# Designing a minibinder for a Chloroflexaceae nucleotidyltransferase family protein

The surface in question combines helices, strands and connecting loops, with a mix of hydrophobic, polar and charged side chains. It belongs to a nucleotidyltransferase family protein from a Chloroflexaceae bacterium, and the binder is a helical protein of 80 residues.

Target sequence: MPFPPAWEIARVARRLQEQLPDLIQRYHIRSLGVFGSYTRNEQRSESDLDVLVEFDDIWQQSLLTVAALKHEISDLLGVRVDLVLRDGLRPGIGERIVEEVVWL

Starting binder: MSLREKYRRLLEKLEESGSPEGKRELFRFVIELISSSELAREFAERKDDLRDLFDTAFDTGYYNPTAFLNLFKNTYKALQ

Structure prediction before any mutation:
Amino acid sequence: MPFPPAWEIARVARRLQEQLPDLIQRYHIRSLGVFGSYTRNEQRSESDLDVLVEFDDIWQQSLLTVAALKHEISDLLGVRVDLVLRDGLRPGIGERIVEEVVWL
Amino acid sequence: MSLREKYRRLLEKLEESGSPEGKRELFRFVIELISSSELAREFAERKDDLRDLFDTAFDTGYYNPTAFLNLFKNTYKALQ
């Protein structure tokens, strides 16, 4: 079966912003943003949502906490989420991603 | 060979070729580390989640071997 129609970025941003204070507190998030096809208006019903996260302190995070955040956002929005850690981006490539990101 | 050295060599291979082979080898290495320890039971339910997170990191240009190794170490500590 096809995925449901893709949300517009404004709807995605609003839904995430409603939960952002809680997510920040529980996951110790410094910044959260959306990038990729959704920000270029190229998303399709089967498109993953690209989310960029920066934690207050990456050295306190684990693969379990990162996976939990990914799943929670995916459940909230009803789409598969590709969660990207800002702290791990390569110079150059990371700068291009940050330039297009819609911060929440 | 130490965990850090094996991880470094796999990242060098991935960087050198940018190839799916390098990515699969690094992923297999992480799964082997998780599976070969007392953590295996704790991760059995989450192997697919960890695979997806790892694939996303490499698809989007995530590249920080020290941070990645620290995430793994913290995971191990959290399950002790």

All structures and binding outcomes here are computer predictions, not measurements. Each variant is built from, and compared with, the working design, the best one so far. Swaps always refer to binder residues. At the outset, the model cannot place the binder on the target with confidence.

## Y62P/T75S

What happens with proline at loop position 62 and serine at position 75 in helix 4? Computed binding goes down, and both swaps are dropped. Neither design has a reliable placement, so contacts cannot explain the difference.

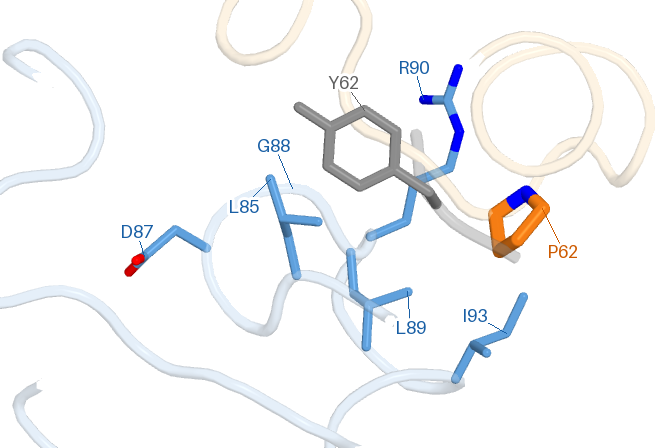
Y62P near target Leu85, Gly88, Arg90 and Ile93, with the old side chain gray, the new one orange and target residues blue, as in all the close-ups. These views use one predicted model apiece and draw its polar contacts as dashes; the discussion ignores those that don't recur across predictions.

## Y63G/T75A

How does the binder fare with glycine at loop position 63 and alanine at 75? Predicted affinity stays about level. Trimming both side chains leaves the binding position uncertain, and the starting sequence remains the working design.

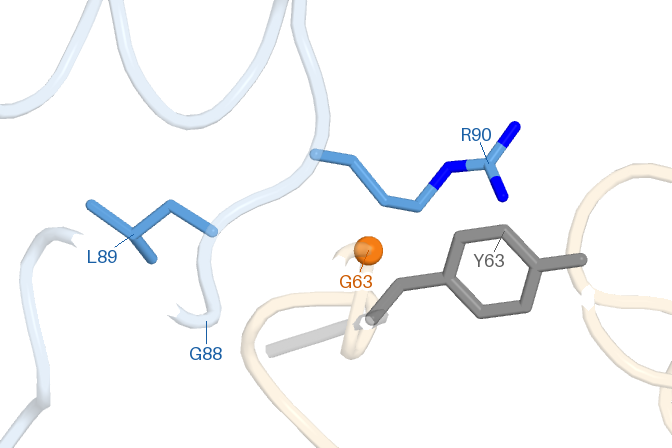
Y63G beside target Gly88, Leu89 and Arg90.

## Y63R

What about arginine at 63? The calculation disfavors it, and it is set aside. A flexible, positive side chain replaces an aromatic one, but without a trustworthy complex the loss cannot be traced to a contact.

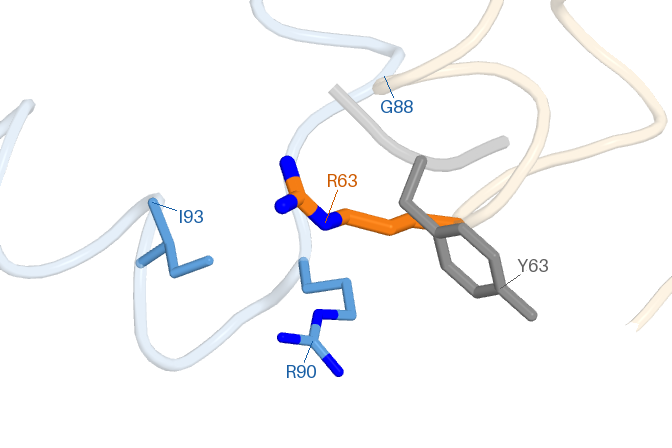
Y63R with target Gly88, Arg90 and Ile93.

## L50I/T75A

What comes of pairing isoleucine at 50, in helix 3, with alanine at 75? Predicted affinity rises, and this becomes the working design.

The binder now has a credible placement. Its Ile50 grazes target Leu63 and Ala67, while its Ala75 rests against target Leu64. Alanine favors a helix more than threonine does and suits a nonpolar neighbor. However, T75A brought no gain alongside Y63G, and L50I is never tested alone, so the credit stays with the pair.

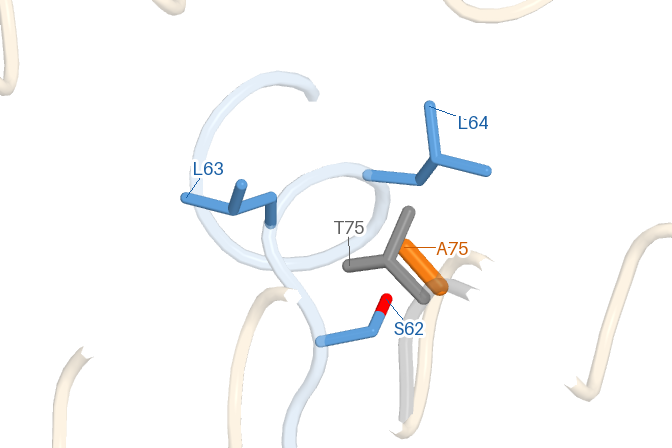
T75A next to target Ser62, Leu63 and Leu64.

## R46L

What does leucine do in place of Arg46 in helix 3? Computed binding drops sharply, and the swap is discarded.

Binder Arg46 lies against target Leu64, Ala67 and Ala68. Leucine might seem a natural match for these nonpolar residues, yet the model can no longer position the binder reliably. Its branched shape may fit poorly here, though the contacts do not establish a cause.

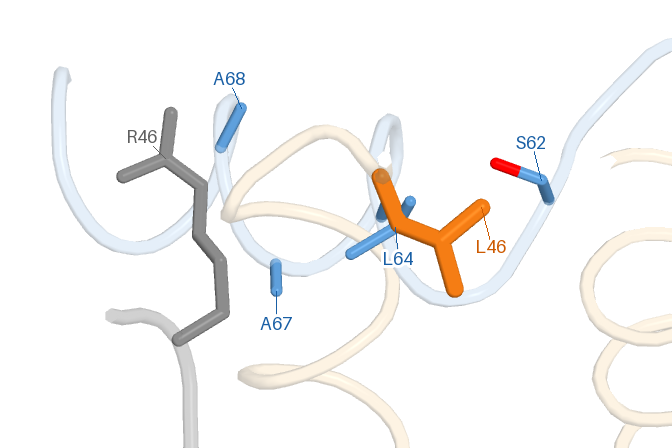
R46L laid onto the earlier design's pose, by target Leu64, Ala67 and Ala68.

## A57I/A78Q

How do isoleucine at 57 in helix 3 and glutamine at 78 in helix 4 perform? By the model, this variant is less likely to bind, so neither is kept.

Position 57 makes no consistent target contact before or after. Binder Gln78, unlike the alanine, hydrogen-bonds to target Ser62 and meets Leu64, while binder Glu42 loses its contact with Leu64. An added hydrogen bond does not guarantee a gain, and either swap could be responsible.

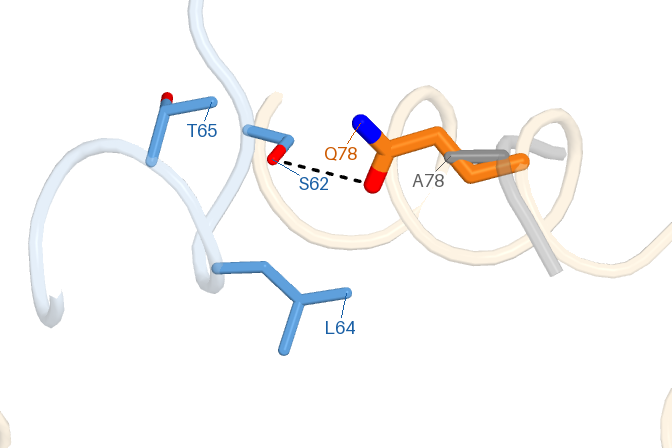
A78Q near target Ser62, Leu64 and Thr65.

## A67V

What follows when Ala67 in helix 4 becomes valine? Computed binding goes up, and Val67 joins the working design.

The alanine only brushes target Trp59, whereas valine sits against Ile58, Trp59 and Gly88. Its extra methyl groups probably fill space at this largely nonpolar spot. The gain comes even though binder Glu42 loses contact with target Leu64.

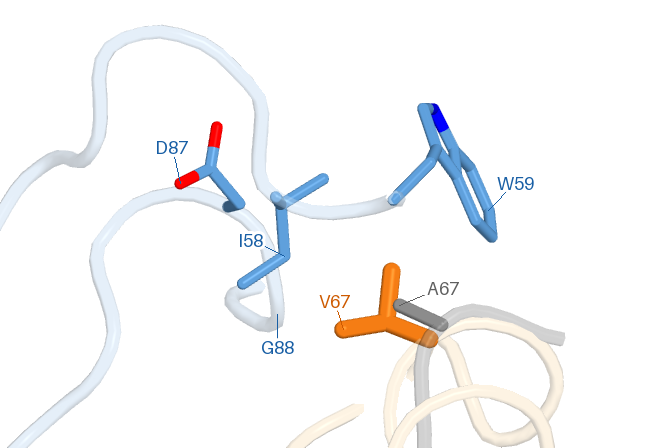
A67V among target Ile58, Trp59 and Gly88.

## I34V/R46A

What is the effect of valine at 34, in helix 2, together with alanine at 46? Predicted affinity hardly moves, and the working design stands.

Binder position 34 gives up a faint contact with target Leu63. Ala46 only skims target Leu64 and Ala67, while binder Glu42 returns to Leu64, perhaps compensating. Arginine thus appears dispensable here, suggesting that the earlier R46L loss had more to do with adding leucine than with removing the charge.

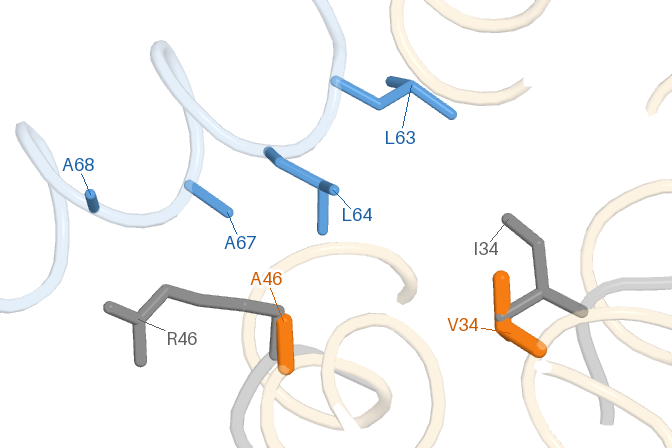
R46A and I34V with target Leu63, Leu64, Ala67 and Ala68.

## D52Q/L53A

What if neighbors in helix 3 become glutamine at 52 and alanine at 53? The calculation strongly disfavors the pair, which is rejected.

Binder Asp52 forms salt bridges with target Lys70 and Arg80, and binder Leu53 nestles against target Val66, Ala67, Lys70 and Leu83. The variant removes both the charge and the hydrophobic bulk, and no dependable complex remains. Either loss could account for that.

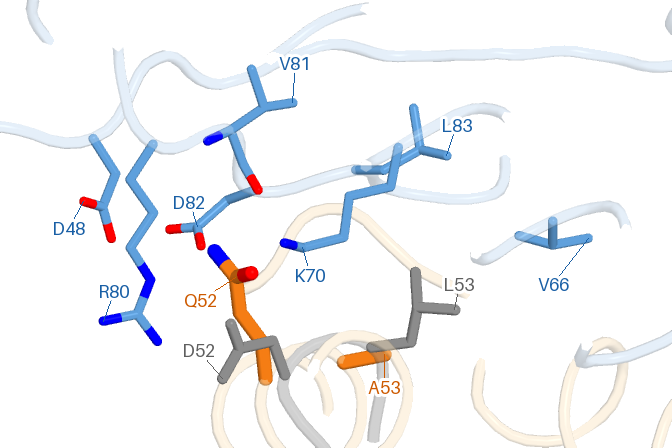
D52Q and L53A laid onto the earlier design's pose, near target Val66, Lys70, Arg80 and Leu83.

## F54I

Where does isoleucine at 54, in helix 3, leave the design? Computed binding is essentially unchanged, so phenylalanine stays.

Binder Phe54 touches target Leu63, which the smaller isoleucine does not consistently reach. Meanwhile, binder Glu42 picks up target Leu64. The ring's contact therefore seems expendable.

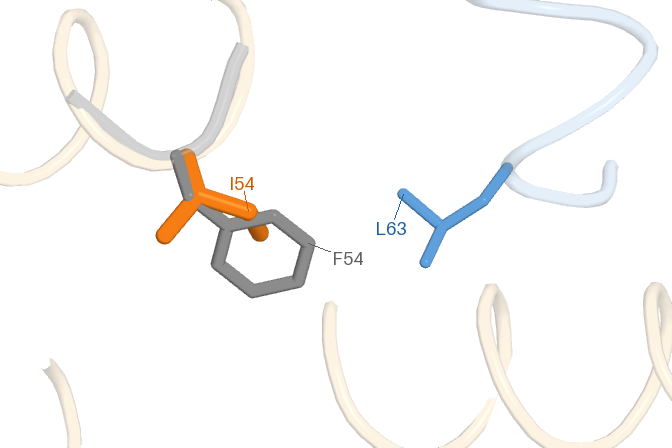
F54I beside target Leu63.

## Y62P

What does proline at 62 do alone in the current design? The model finds it about as likely to bind, and Tyr62 is retained.

The tyrosine makes glancing contact with target Gly88, Leu89 and Arg90. Proline lies against Arg90 and Ile93, and its backbone hydrogen-bonds to that of Arg90. These closer contacts bring no net benefit. The earlier loss with Y62P involved T75S and a different background, so it cannot be pinned on proline.

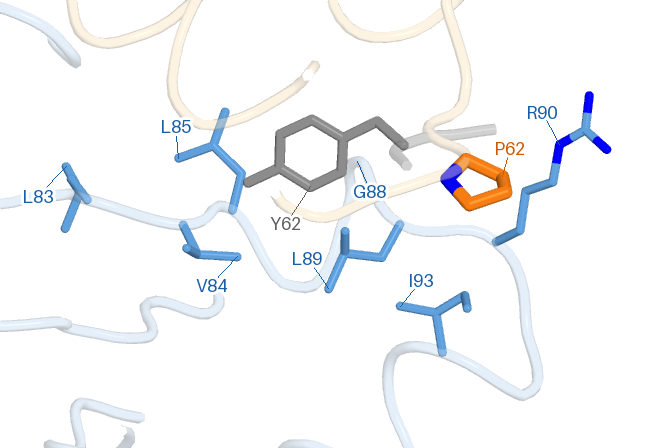
Y62P near target Gly88, Leu89, Arg90 and Ile93.

## I50M/D52Y

How does helix 3 respond to methionine at 50 and tyrosine at 52? Predicted affinity falls, and the pair is dropped.

Met50 contacts target Leu63, as Ile50 does. Tyr52 stays against target Lys70 and hydrogen-bonds to Asp82, but forfeits the salt bridges to Lys70 and Arg80. Elsewhere, binder Tyr63 and Phe68 gain contacts while Arg46, Leu53 and Val67 lose some. Lost charge pairing is a plausible cause, consistent with D52Q/L53A, although neither variant isolates position 52.

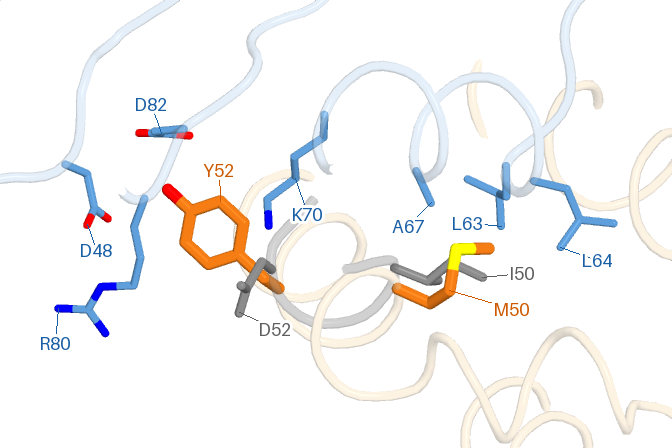
D52Y and I50M with target Leu63, Lys70, Arg80 and Asp82.

## T60D

What does aspartate bring at position 60, at the end of helix 3? The calculation shows no real preference, and threonine remains.

Binder Thr60 lightly touches target Val84, Leu89 and Ile93. Aspartate has no lasting contact with these hydrophobic residues, while binder Tyr63 settles against Leu89. The threonine's marginal contacts seem to contribute little.

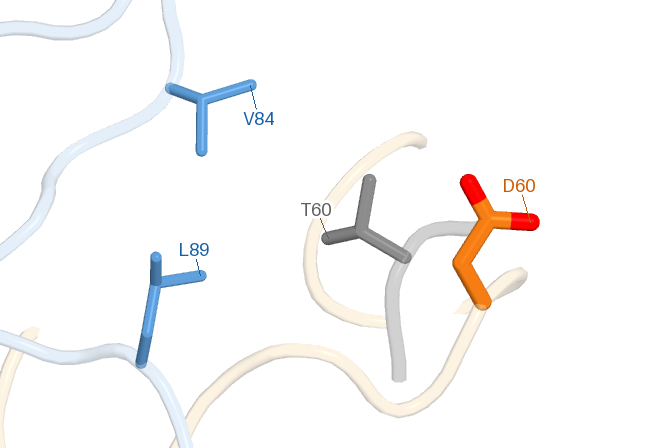
T60D near target Val84 and Leu89.

## L53Q/L71A

What results from glutamine at 53 and alanine at 71, in helix 4? The binder becomes far less likely to bind, by the model, and both leucines are kept.

Binder Leu53 occupies the patch around target Val66 and Leu83. Binder Leu71 lies along target Gln61, Ser62 and Leu63, with a backbone hydrogen bond to Leu63. With one leucine made polar and the other shortened, the placement becomes uncertain. Lost hydrophobic packing is the likely reason, though the separate contributions are unknown.

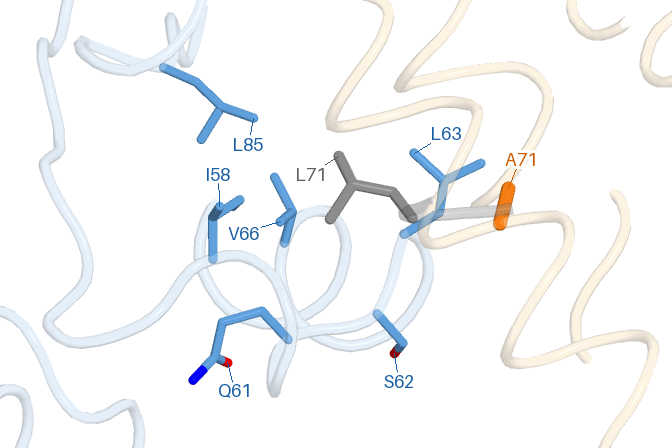
L71A among target Ile58, Gln61, Ser62 and Leu63.

## D49L

What happens when leucine replaces Asp49 in helix 3? Computed binding goes down, so aspartate stays.

Both side chains contact target Ala67, Lys70 and His71, but only aspartate forms a salt bridge with Lys70 and a hydrogen bond with His71. Binder Arg46 and Leu53 also lose contacts, although Tyr63 gains target Leu89. This single swap suggests that packing alone cannot replace the polar pairing.

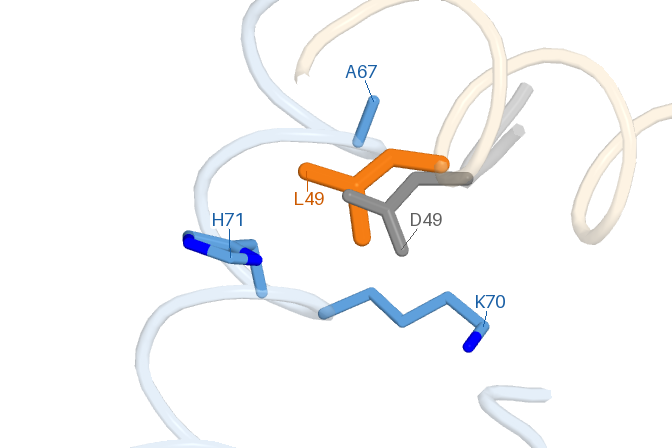
D49L facing target Ala67, Lys70 and His71.

## D59E/A75D

How do glutamate at 59, in helix 3, and aspartate at 75 fare? The calculation favors them, and both enter the working design.

Position 59 has no persistent target contact in either form. Binder Ala75 simply rests on target Leu64, whereas Asp75 hydrogen-bonds to Ser62 and to the backbone of Leu63 and Leu64. Backbone NH groups at the start of a helix are good partners for a carboxylate, so Asp75 may cap this target helix. That is an attractive explanation, but D59E is not ruled out. Elsewhere, binder Leu71 gains target Ile58, while binder Thr66 and Asn70 lose interactions with Trp59.

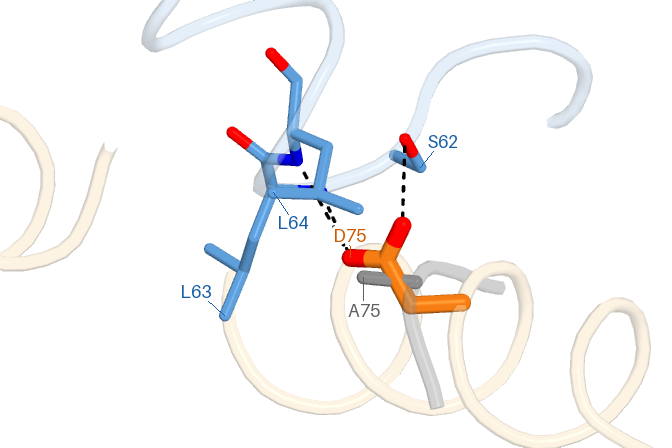
A75D at target Ser62, Leu63 and Leu64.

## Y63T/N64Q

What do threonine at 63 and glutamine at 64 do in the binder's loop? Predicted affinity rises, and both are carried forward.

Thr63 sits against target Gly88, which the tyrosine only grazed. Gln64 keeps the asparagine's backbone hydrogen bond with Gly88, adds a hydrogen bond to the Leu89 backbone and lies against Arg90. Binder Tyr62 now reaches target Phe35 and Val84, and binder Val67 meets Leu85, while binder Asn70 and Leu71 shed contacts with target Trp59 and Val66, respectively. The pair may let the loop seat more snugly, but neither swap is tested alone.

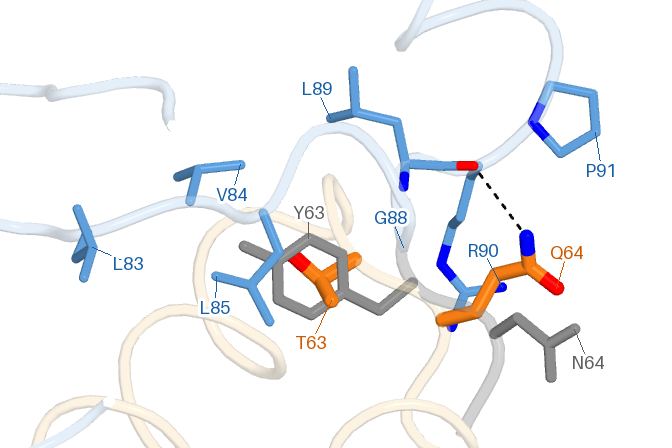
Y63T and N64Q along target Gly88, Leu89, Arg90 and Pro91.

## What this target wants from a binder

The last variant is the best overall, carrying L50I/D59E/Y63T/N64Q/A67V/T75D relative to the start. Its computed binding is far better, and its modelled interface is confident.

Final binder: MSLREKYRRLLEKLEESGSPEGKRELFRFVIELISSSELAREFAERKDDIRDLFDTAFETGYTQPTVFLNLFKNDYKALQ

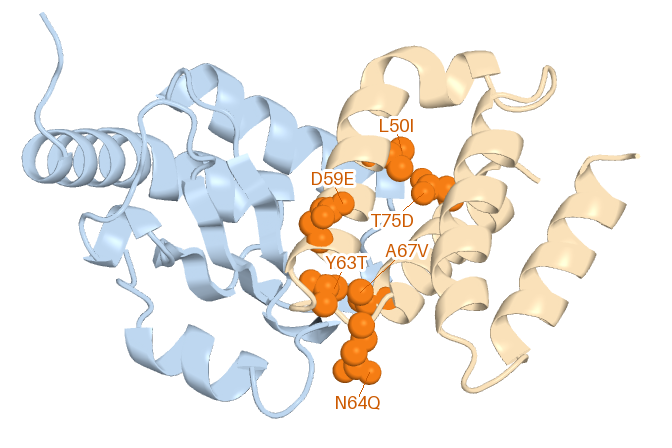
The final complex, with the target pale blue, the binder pale orange and side chains that differ from the start as orange spheres.

The predictions favor a hydrophobic center. Binder Leu53 covers target Val66 and Leu83, while binder Ile50, Phe68, Leu71 and Phe72 gather around target Leu63. At binder position 67, valine is preferred to alanine.

Beside that center, they favor acidic side chains: binder Asp49 for target Lys70 and His71, Asp52 for Lys70 and Arg80, and Asp75 for Ser62 and the adjoining backbone. In the binder's loop, the favored combination is a compact Thr63 against target Gly88 and a Gln64 that hydrogen-bonds to the target backbone, with Tyr62 reaching the hydrophobic residues nearby.

The calculations argue against leucine at binder positions 46 and 49, and against variants that remove Asp52 or the bulk of Leu53 and Leu71, though the evidence for these last three comes only from paired swaps. Positions 54, 60 and 62 tolerate the single swaps tried. Extra contacts alone are a poor guide, since the predictions reward them mainly when the hydrophobic center and charge pairs stay intact.